Student: The target is an HTH arsR-type domain-containing protein from bacteria.

Target sequence: MITDSEMDGVFQALAHATRREILDHLRDEPGIPVGQLAKKFDVSRIAVMAHLSVLERANLIVSEKDGRTRKLYLNAVPIQQIHQRWTDSFSEHFASRVTTLKQAAEQAAKQGE

Starting nanobody, with both chains numbered sequentially: EVQLVESGGGLVQPGGSLRLSCAASGRTSDISLMAWFRQAPGQEREFVAGISWVFEIPLYADSVRGRFTNSRDNSKNTLYLQMNSLRAEDTAVYYCAAFSRVSPDGDSPTDLFNYWGQGTLVTVSS

In silico complex, binder last:
């Protein structure tokens, strides 16, 4: 179960476009070496390393040392835990209410034509 | 709060060697990256060398690759810069810098780093 402190860390880590792009690449290329990942970005390699360390602290990535290189993997578990906290029960309930509100809005638009 | 203290600067002849130290103290558990920058008179501060604490990956500017080696002393939270084959062009004030994972908003090397030392002068002269 994700704690409030861990959840805050995940939101803070995700609140940067470069870090989200890093996660996109890790989703698409699991195990990409750090050096190869860094080449995909227009920012300095040291800035990429800093972003990676923020993601690592938030448990959004894991790394594996392989000789001189370090391979990176996306860890989606914290994201799934955040999703589950408000969406398993809330999603079922909220989806029903959103569907009802959507139907009412669609009826109102048709009547106002 | 992190404090950085550099030492080891001085006067050295071309071709000589010098070892810089940067001791980090305070809230060092969130430091994930430390680096050396240098600034010659009339020039902008430039990246020299860095190392990730988290991933243990050393980084070097092209101008110093092969001549400078950074390393870290895990027991002391100290970053070292071994400078060999020194040239007149290496004359500068050398700054230690640290990146804390709790303040991660910069994308440029200089703006990225939250904490800076006072600098130590290295002069390479005959």
């Amino acid at each position: 179960m994700i704690t409030d402190s861990e959840m805050d860390g995940v939101f803070q880590a995700l609140a940067h476009a470069t870090r989200r792009e890093i996660l996109d690449h890790l989703r698409d290329e699991p195990g990409i070496p750090v050096g190869q990942l860094a080449k995909k970005f227009d920012v300095s390699r040291i800035a990429v390393m800093a972003h990676l360390s923020v993601l690592e602290r938030a448990n959004l990535i894991v790394s594996e040392k392989d000789g001189r290189t370090r391979k990176l993997y996306l860890n989606a578990v914290p994201i799934q835990q955040i999703h589950q906290r408000w969406t398993d029960s809330f999603s079922e309930h909220f989806a029903s209410r959103v569907t009802t509100l959507k139907q009412a809005a669609e009826q109102a638009a048709k009547q106002g034509e | 709060e992190v404090q950085l203290v550099e030492s080891g600067g001085g006067l050295v002849q071309p071709g000589g060697s010098l070892r810089l130290s940067c001791a980090a103290s305070g809230r060092t558990s969130d430091i994930s990256l430390m680096a050396w920058f240098r600034q010659a008179p009339g020039q902008e501060r430039e990246f020299v060398a860095g190392i990730s604490w988290v991933f243990e990956i050393p980084l070097y500017a092209d101008s110093v690759r092969g001549r400078f080696t950074n390393s870290r002393d895990n027991s002391k939270n100290t970053l070292y810069l071994q400078m060999n084959s020194l040239r007149a062009e290496d004359t500068a004030v050398y700054y230690c810098a640290a990146f804390s994972r709790v303040s991660p908003d910069g994308d440029s090397p200089t703006d990225l780093f939250n904490y800076w030392g006072q600098g130590t002068l290295v002069t390479v002269s005959s």

All structures and binding outcomes here come from computation, not from measurement.

What does the first step do, with L to F at position 33 and S to F at position 52 of the binder?

Tutor: Predicted binding is sharply reduced. In the starting design, which remains our template, L33 in CDR1 rests against target I46, M49 and A50, while S52 in CDR2 grazes target M49. Two rings may be too bulky against this helix, but the variant has no reliable pose to confirm that.

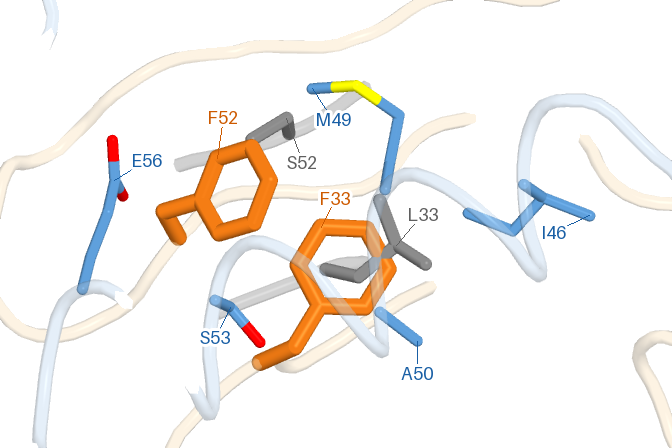
L to F at position 33 and S to F at position 52 near target I46, M49 and A50, with old side chains gray, new ones orange and target residues blue. These views use one predicted model apiece and draw its polar contacts as dashes; the text follows the consensus of the predictions, so the two can differ.

Student: What about S to D at position 32 and P to M at position 104?

Tutor: Predicted binding is essentially unchanged, so the template stays. In CDR1, D32 keeps serine's hydrogen bond to target S53 and gains a salt bridge to target R57, while binder D30 loses its own. In CDR3, M104 lies against target A50, H51 and V54, where proline hardly reached the target. Binder F99 and P109 lose some packing, which may offset the gains.

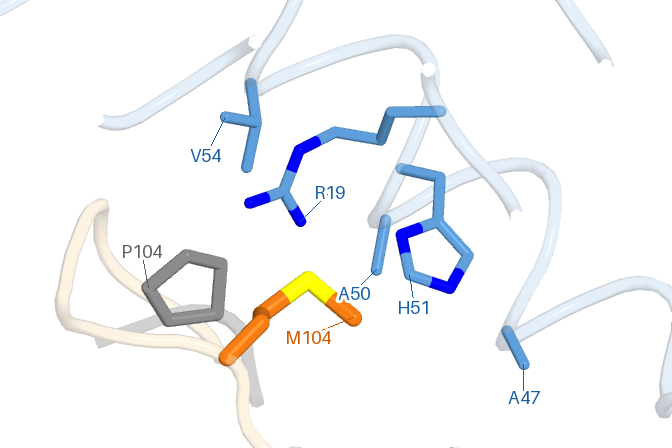
P to M at position 104, with target A50, H51 and V54.

Student: And S to G at position 52, R to L at position 101 and P to G at position 104?

Tutor: The predicted effect is strongly negative. R101 in CDR3 forms a salt bridge with target E56 and a hydrogen bond to the target S53 backbone, neither of which a leucine side chain can make. The glycines replace residues with little contact and might loosen their loops. With the variant's placement uncertain, both explanations are inferences.

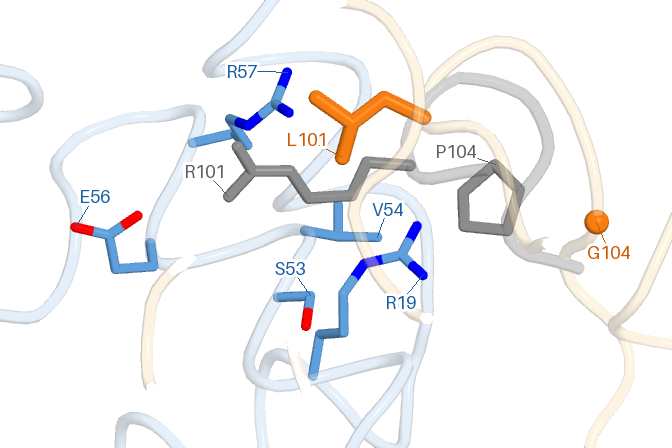
R to L at position 101 and P to G at position 104, near target S53, E56 and R57.

Student: How do G to L at position 106, D to T at position 107 and F to Y at position 113 fare?

Tutor: The modelled interaction gets much weaker, and no dependable pose emerges. In the template's CDR3, G106 skims target H51, D107 hydrogen-bonds to that histidine and touches target V43, and F113 meets target I46. Threonine may miss the hydrogen bond, or the added leucine or hydroxyl may fit poorly.

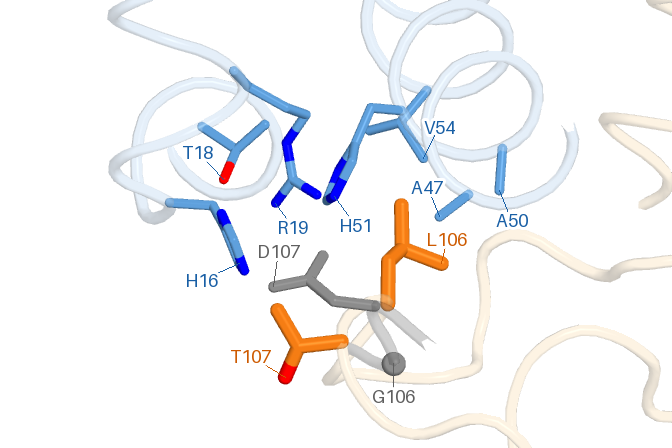
D to T at position 107 and G to L at position 106, near target H16, R19 and H51.

Student: What follows from D to G at position 30 and E to S at position 56?

Tutor: This pair is computed to be highly unfavorable. It removes the salt bridge from binder D30 to target R57, along with binder E56, which sits loosely by target K65 and R70. Losing acids beside basic residues plausibly hurts, though the variant cannot be placed with confidence.

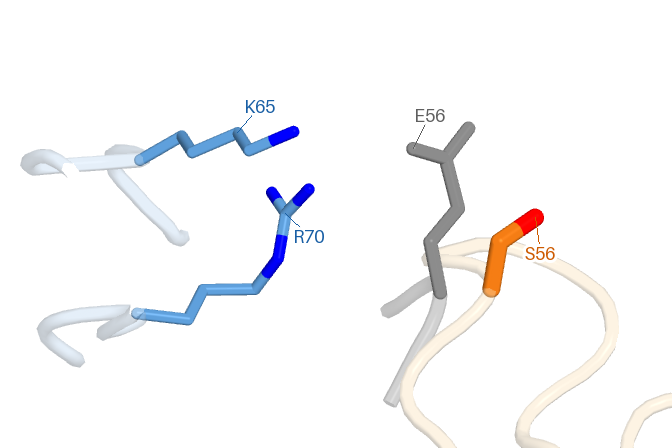
E to S at position 56, overlaid on the template's pose beside target K65 and R70.

Student: Suppose we take F to W at position 55 and I to V at position 57?

Tutor: Predicted binding is reduced. F55 in CDR2 nestles among target M49, L52, S53, E56, S63 and R70, and neighboring I57 covers target V34 and M49. Tryptophan may be too large for that site and valine too short, but there is no trustworthy pose to show either.

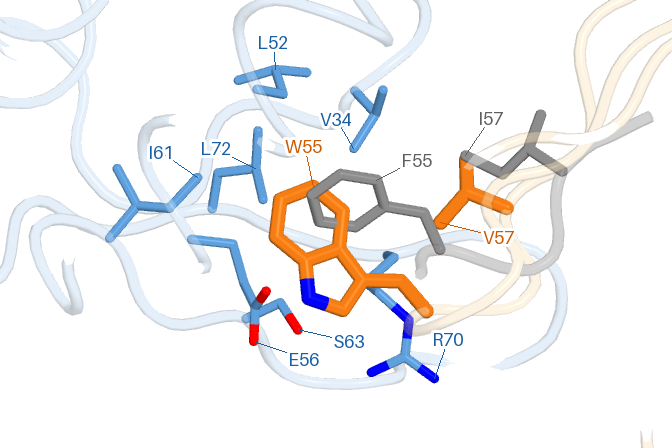
F to W at position 55 and I to V at position 57, among target V34, L52, S63 and R70.

Student: What happens with S to D at position 32, L to I at position 33 and V to T at position 102?

Tutor: Predicted binding is improved, and this becomes the template. D32 gives up serine's hydrogen bond to target S53 but still touches it, and takes over from binder D30 in the salt bridge to target R57. I33 keeps target M49 and A50 while losing I46. Position 102 goes from faint contact with target R57 to nothing steady, and binder I57 gains target R70. No single substitution can take the credit.

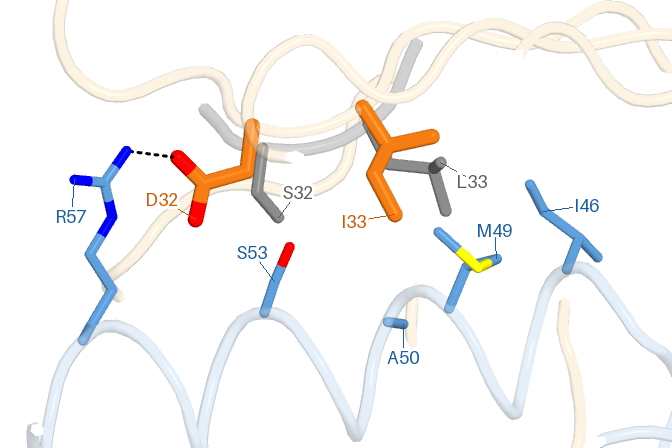
L to I at position 33 and S to D at position 32, facing target M49, A50, S53 and R57.

Student: How about I to M at position 57, F to M at position 99 and G to L at position 106?

Tutor: That is predicted to diminish binding greatly. Binder I57 lies against target V34, M49 and R70, and F99 in CDR3 against target A50, S53 and V54. Flexible methionines may fill these places less well, and leucine adds bulk near target H16 and H51. The new contacts are too uncertain to read.

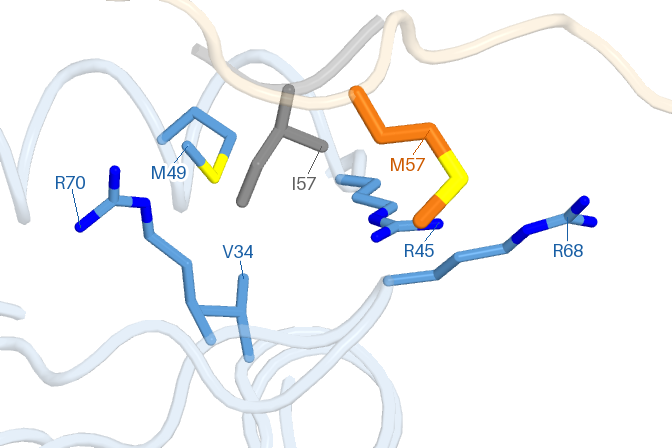
I to M at position 57, overlaid on the template's pose near target V34, M49 and R70.

Student: And G to L at position 106 with F to V at position 113?

Tutor: The effect is predicted to be strongly negative, with no settled pose. Valine may fall short of target I46, which binder F113 reaches. All three variants with binder L106 fare badly, which casts suspicion on it, although it never appears alone.

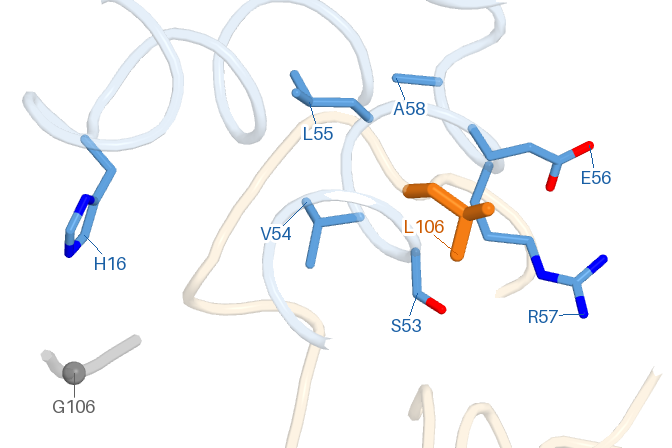
G to L at position 106, overlaid on the template's pose with target H16, V54 and R57.

Student: What do V to H at position 54 and I to Y at position 57 do?

Tutor: The modelled interaction gets weaker. Binder V54 leans on target E56, which histidine only brushes. Y57 keeps target M49 and picks up G35, but loses V34 and R70. The salt bridge from binder E56 to target R70 also disappears, suggesting that the larger side chains unsettle CDR2.

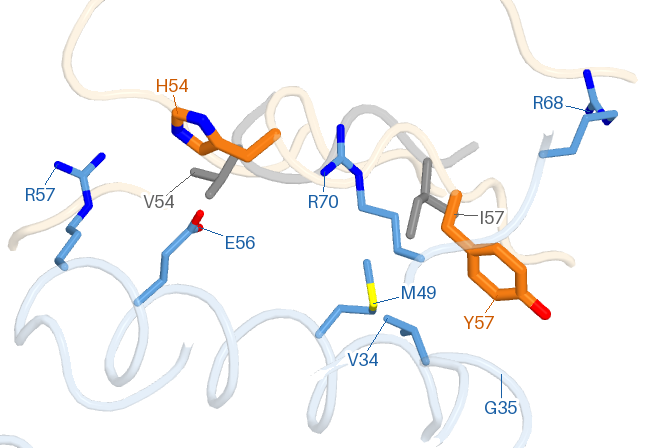
I to Y at position 57 and V to H at position 54, near target V34, G35, M49 and E56.

Student: What about F to I at position 55 and I to L at position 57?

Tutor: This step is computed to be unfavorable. I55 retains target M49, L52 and R70, including the backbone hydrogen bond to R70, but loses target E56, I61 and S63. L57 holds target V34 and M49 and lets go of R70. Being hydrophobic seems insufficient here without the right shape and reach.

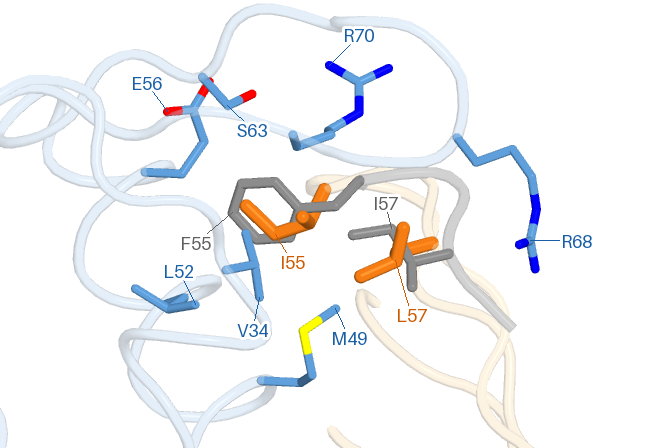
F to I at position 55 and I to L at position 57, among target V34, M49, L52 and R70.

Student: And V to L at position 54 with F to H at position 55?

Tutor: Predicted binding is reduced. H55 hydrogen-bonds to target E56 and R70, but gives up phenylalanine's packing against target M49, L52, I61 and S63. L54 has less contact with target E56 than valine does. The polar bonds apparently cannot repay the lost nonpolar contact.

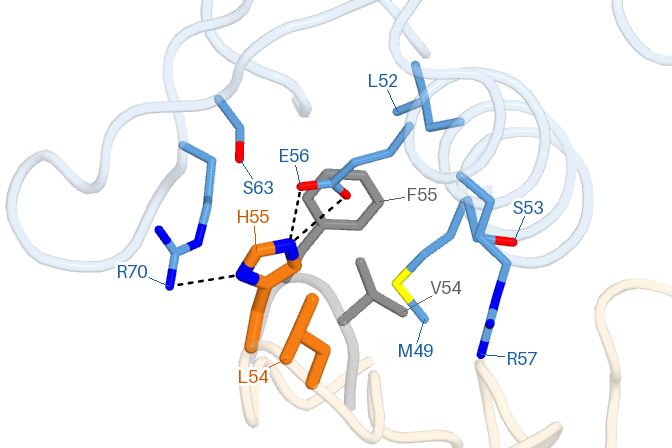
F to H at position 55 and V to L at position 54, beside target L52, E56 and R70.

Student: What comes of P to M at position 104 and G to T at position 106?

Tutor: The pair is predicted to boost binding and joins the template. Where proline has no steady contact, M104 settles against target A50 and H51 and makes a backbone hydrogen bond to target R19. T106 makes no lasting contact, and glycine's was marginal. Binder S103 also bonds to target R19, binder E56 pairs with target K65, and binder R101 no longer sits near the like-charged target R57. Methionine is the plausible contributor, but it is not isolated, and its earlier pairing was neutral.

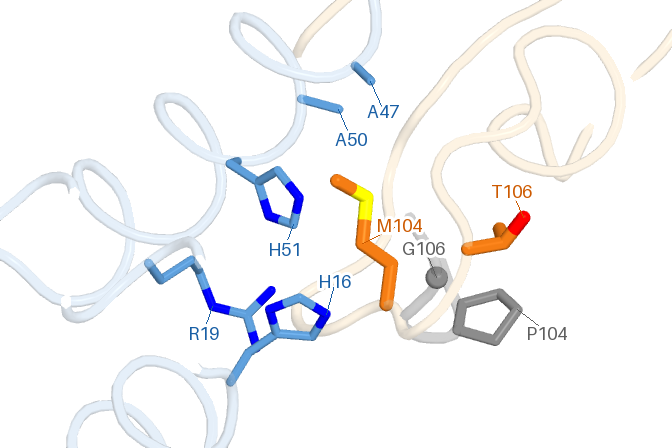
P to M at position 104 and G to T at position 106, near target R19, A50 and H51.

Student: How do L to F at position 59 and F to Y at position 113 turn out?

Tutor: The modelled interaction gets far weaker. L59 in CDR2 touches target R45, I46 and M49, and binder F113 also meets I46. Enlarging both may crowd that residue, though no reliable pose is available to check.

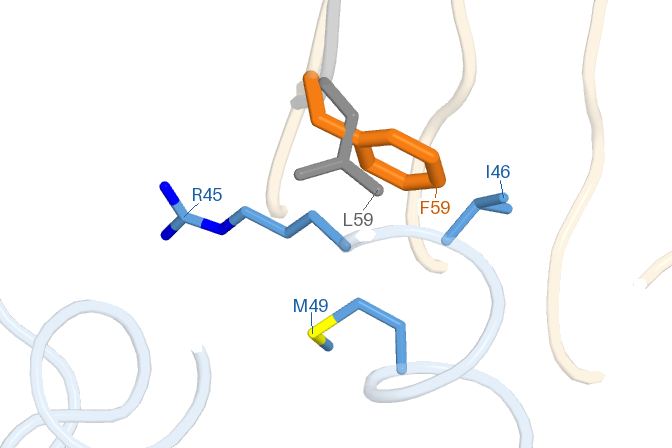
L to F at position 59, overlaid on the template's pose by target R45, I46 and M49.

Student: What about D to S at position 30 and L to M at position 112?

Tutor: The predicted effect is positive, and both carry into the template. S30 keeps the backbone hydrogen bond to target R57, and M112 in CDR3 covers target I46, A47 and A50 just as leucine does. Binder M104 gains target A47, while binder S103 loses its bond to target R19. These small shifts do not clearly explain the gain.

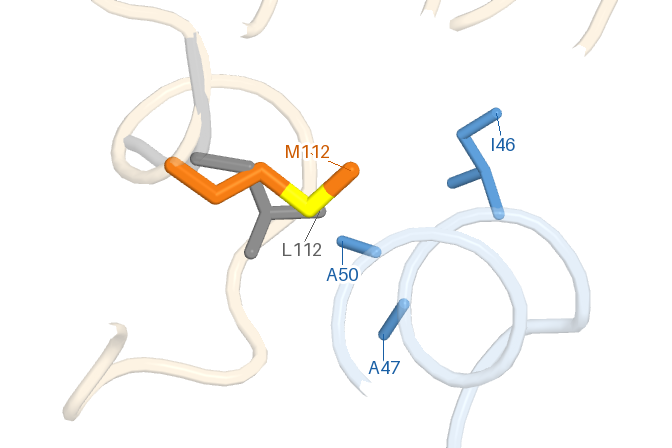
L to M at position 112, against target I46, A47 and A50.

Student: And F to N at position 55 with M to H at position 104?

Tutor: Predicted binding is greatly reduced, and the pose becomes uncertain. Binder F55 fills the site around target M49, L52 and I61, while M104 spans target A47, A50 and H51. Polar replacements probably weaken both patches.

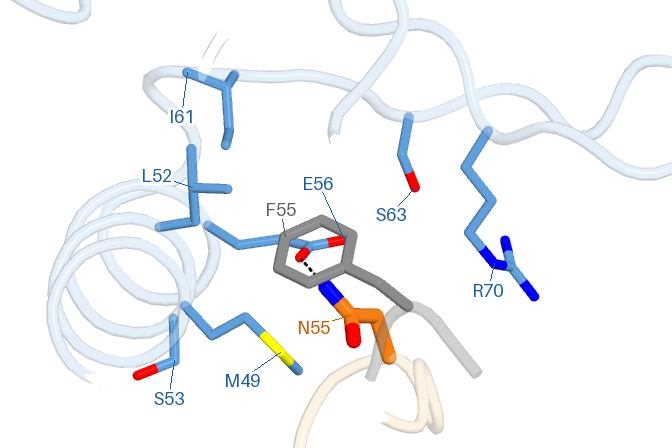
F to N at position 55, among target M49, L52, I61 and R70.

Student: What happens with I to T at position 33, D to N at position 105 and D to Y at position 107?

Tutor: Together they are computed to be very unfavorable. Threonine brings a hydroxyl to where binder I33 meets nonpolar target I46, M49 and A50. Tyrosine replaces the small acid that bonds to target H51, while binder D105 only skims target H16. The first two seem likelier causes, but the variant has no dependable placement.

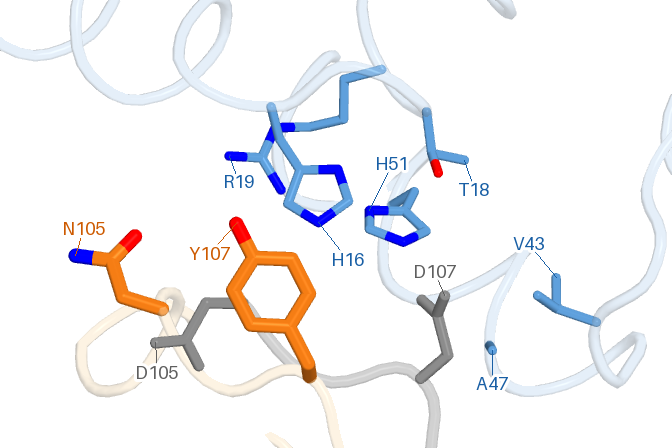
D to Y at position 107 and D to N at position 105, overlaid on the template's pose near target H16, V43 and H51.

Student: How about I to V at position 33 and M to L at position 112?

Tutor: These are predicted to diminish binding markedly. V33 keeps target I46 and A50 but no longer reaches M49, and L112 keeps target A47 while losing I46 and A50. Leucine serves at position 112 in earlier templates, so the shorter valine, or the combination, may explain the size of the drop.

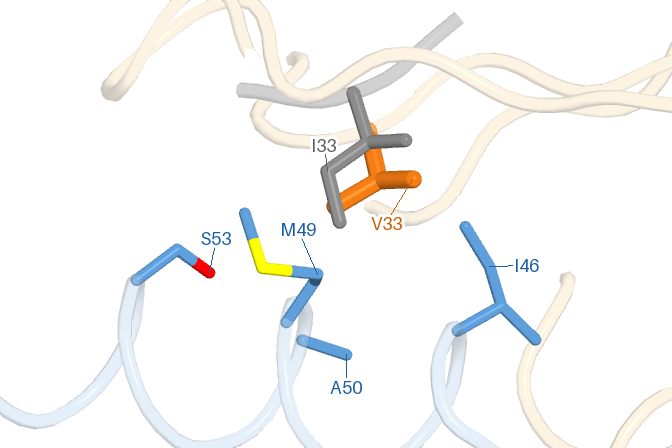
I to V at position 33, facing target I46, M49 and A50.

Student: What do V to L at position 54 and F to N at position 55 give?

Tutor: The modelled interaction becomes much weaker. L54 touches target S53 as well as E56. N55 hydrogen-bonds to target E56 and touches R70, but abandons target M49, L52, I61 and S63. Binder I33 and I57 lose packing too. Every replacement of F55 accompanies a loss, suggesting its ring matters, though each comes with another substitution.

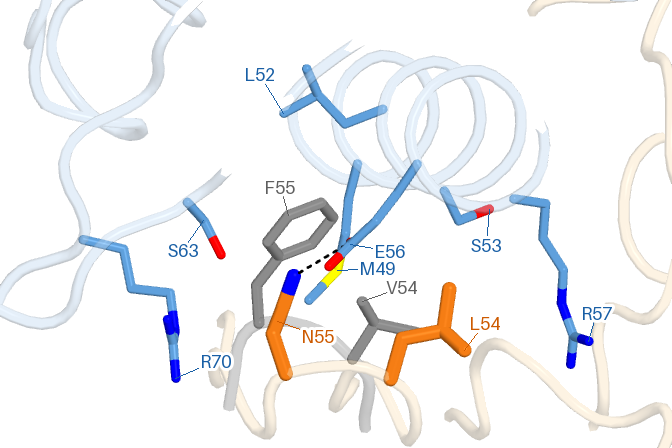
F to N at position 55 and V to L at position 54, near target M49, S53, E56 and R70.

Student: Which design comes out best overall?

Tutor: It is the template carrying S30, D32, I33, T102, M104, T106 and M112. Its predicted binding is much improved over the start, and its interface is modelled with confidence.

Final sequence: EVQLVESGGGLVQPGGSLRLSCAASGRTSSIDIMAWFRQAPGQEREFVAGISWVFEIPLYADSVRGRFTNSRDNSKNTLYLQMNSLRAEDTAVYYCAAFSRTSMDTDSPTDMFNYWGQGTLVTVSS

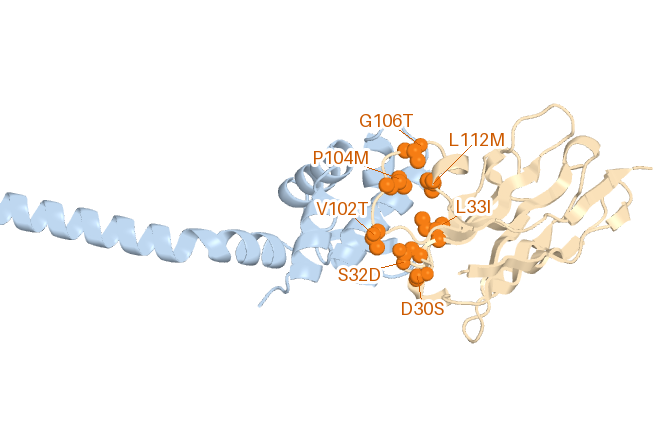
The whole final complex, with the target pale blue, the binder pale orange and side chains that differ from the start as orange spheres.

Student: So what does this target want from a binder?

Tutor: The predictions favor closely fitted nonpolar side chains along the target helix from I46 to V54. On the binder, these are I33, L59, F99, M104, M112 and F113, helped by P109 and framework F47. In CDR2, they favor phenylalanine at position 55, reaching target M49, L52 and I61, flanked by compact V54 and I57.

Around that core, they favor acids: binder D32 paired with target R57, binder E56 with target K65 and R70, and binder D107 hydrogen-bonded to target H51.

Because the substitutions come in groups, the warnings are inferences. The predictions argue against replacing binder F55 or D107, shortening position 33, adding rings at positions 33, 57 or 59, placing leucine at 106, or putting tyrosine or valine at 113. Above all, they favor preserving snug hydrophobic packing over trading it for new hydrogen bonds.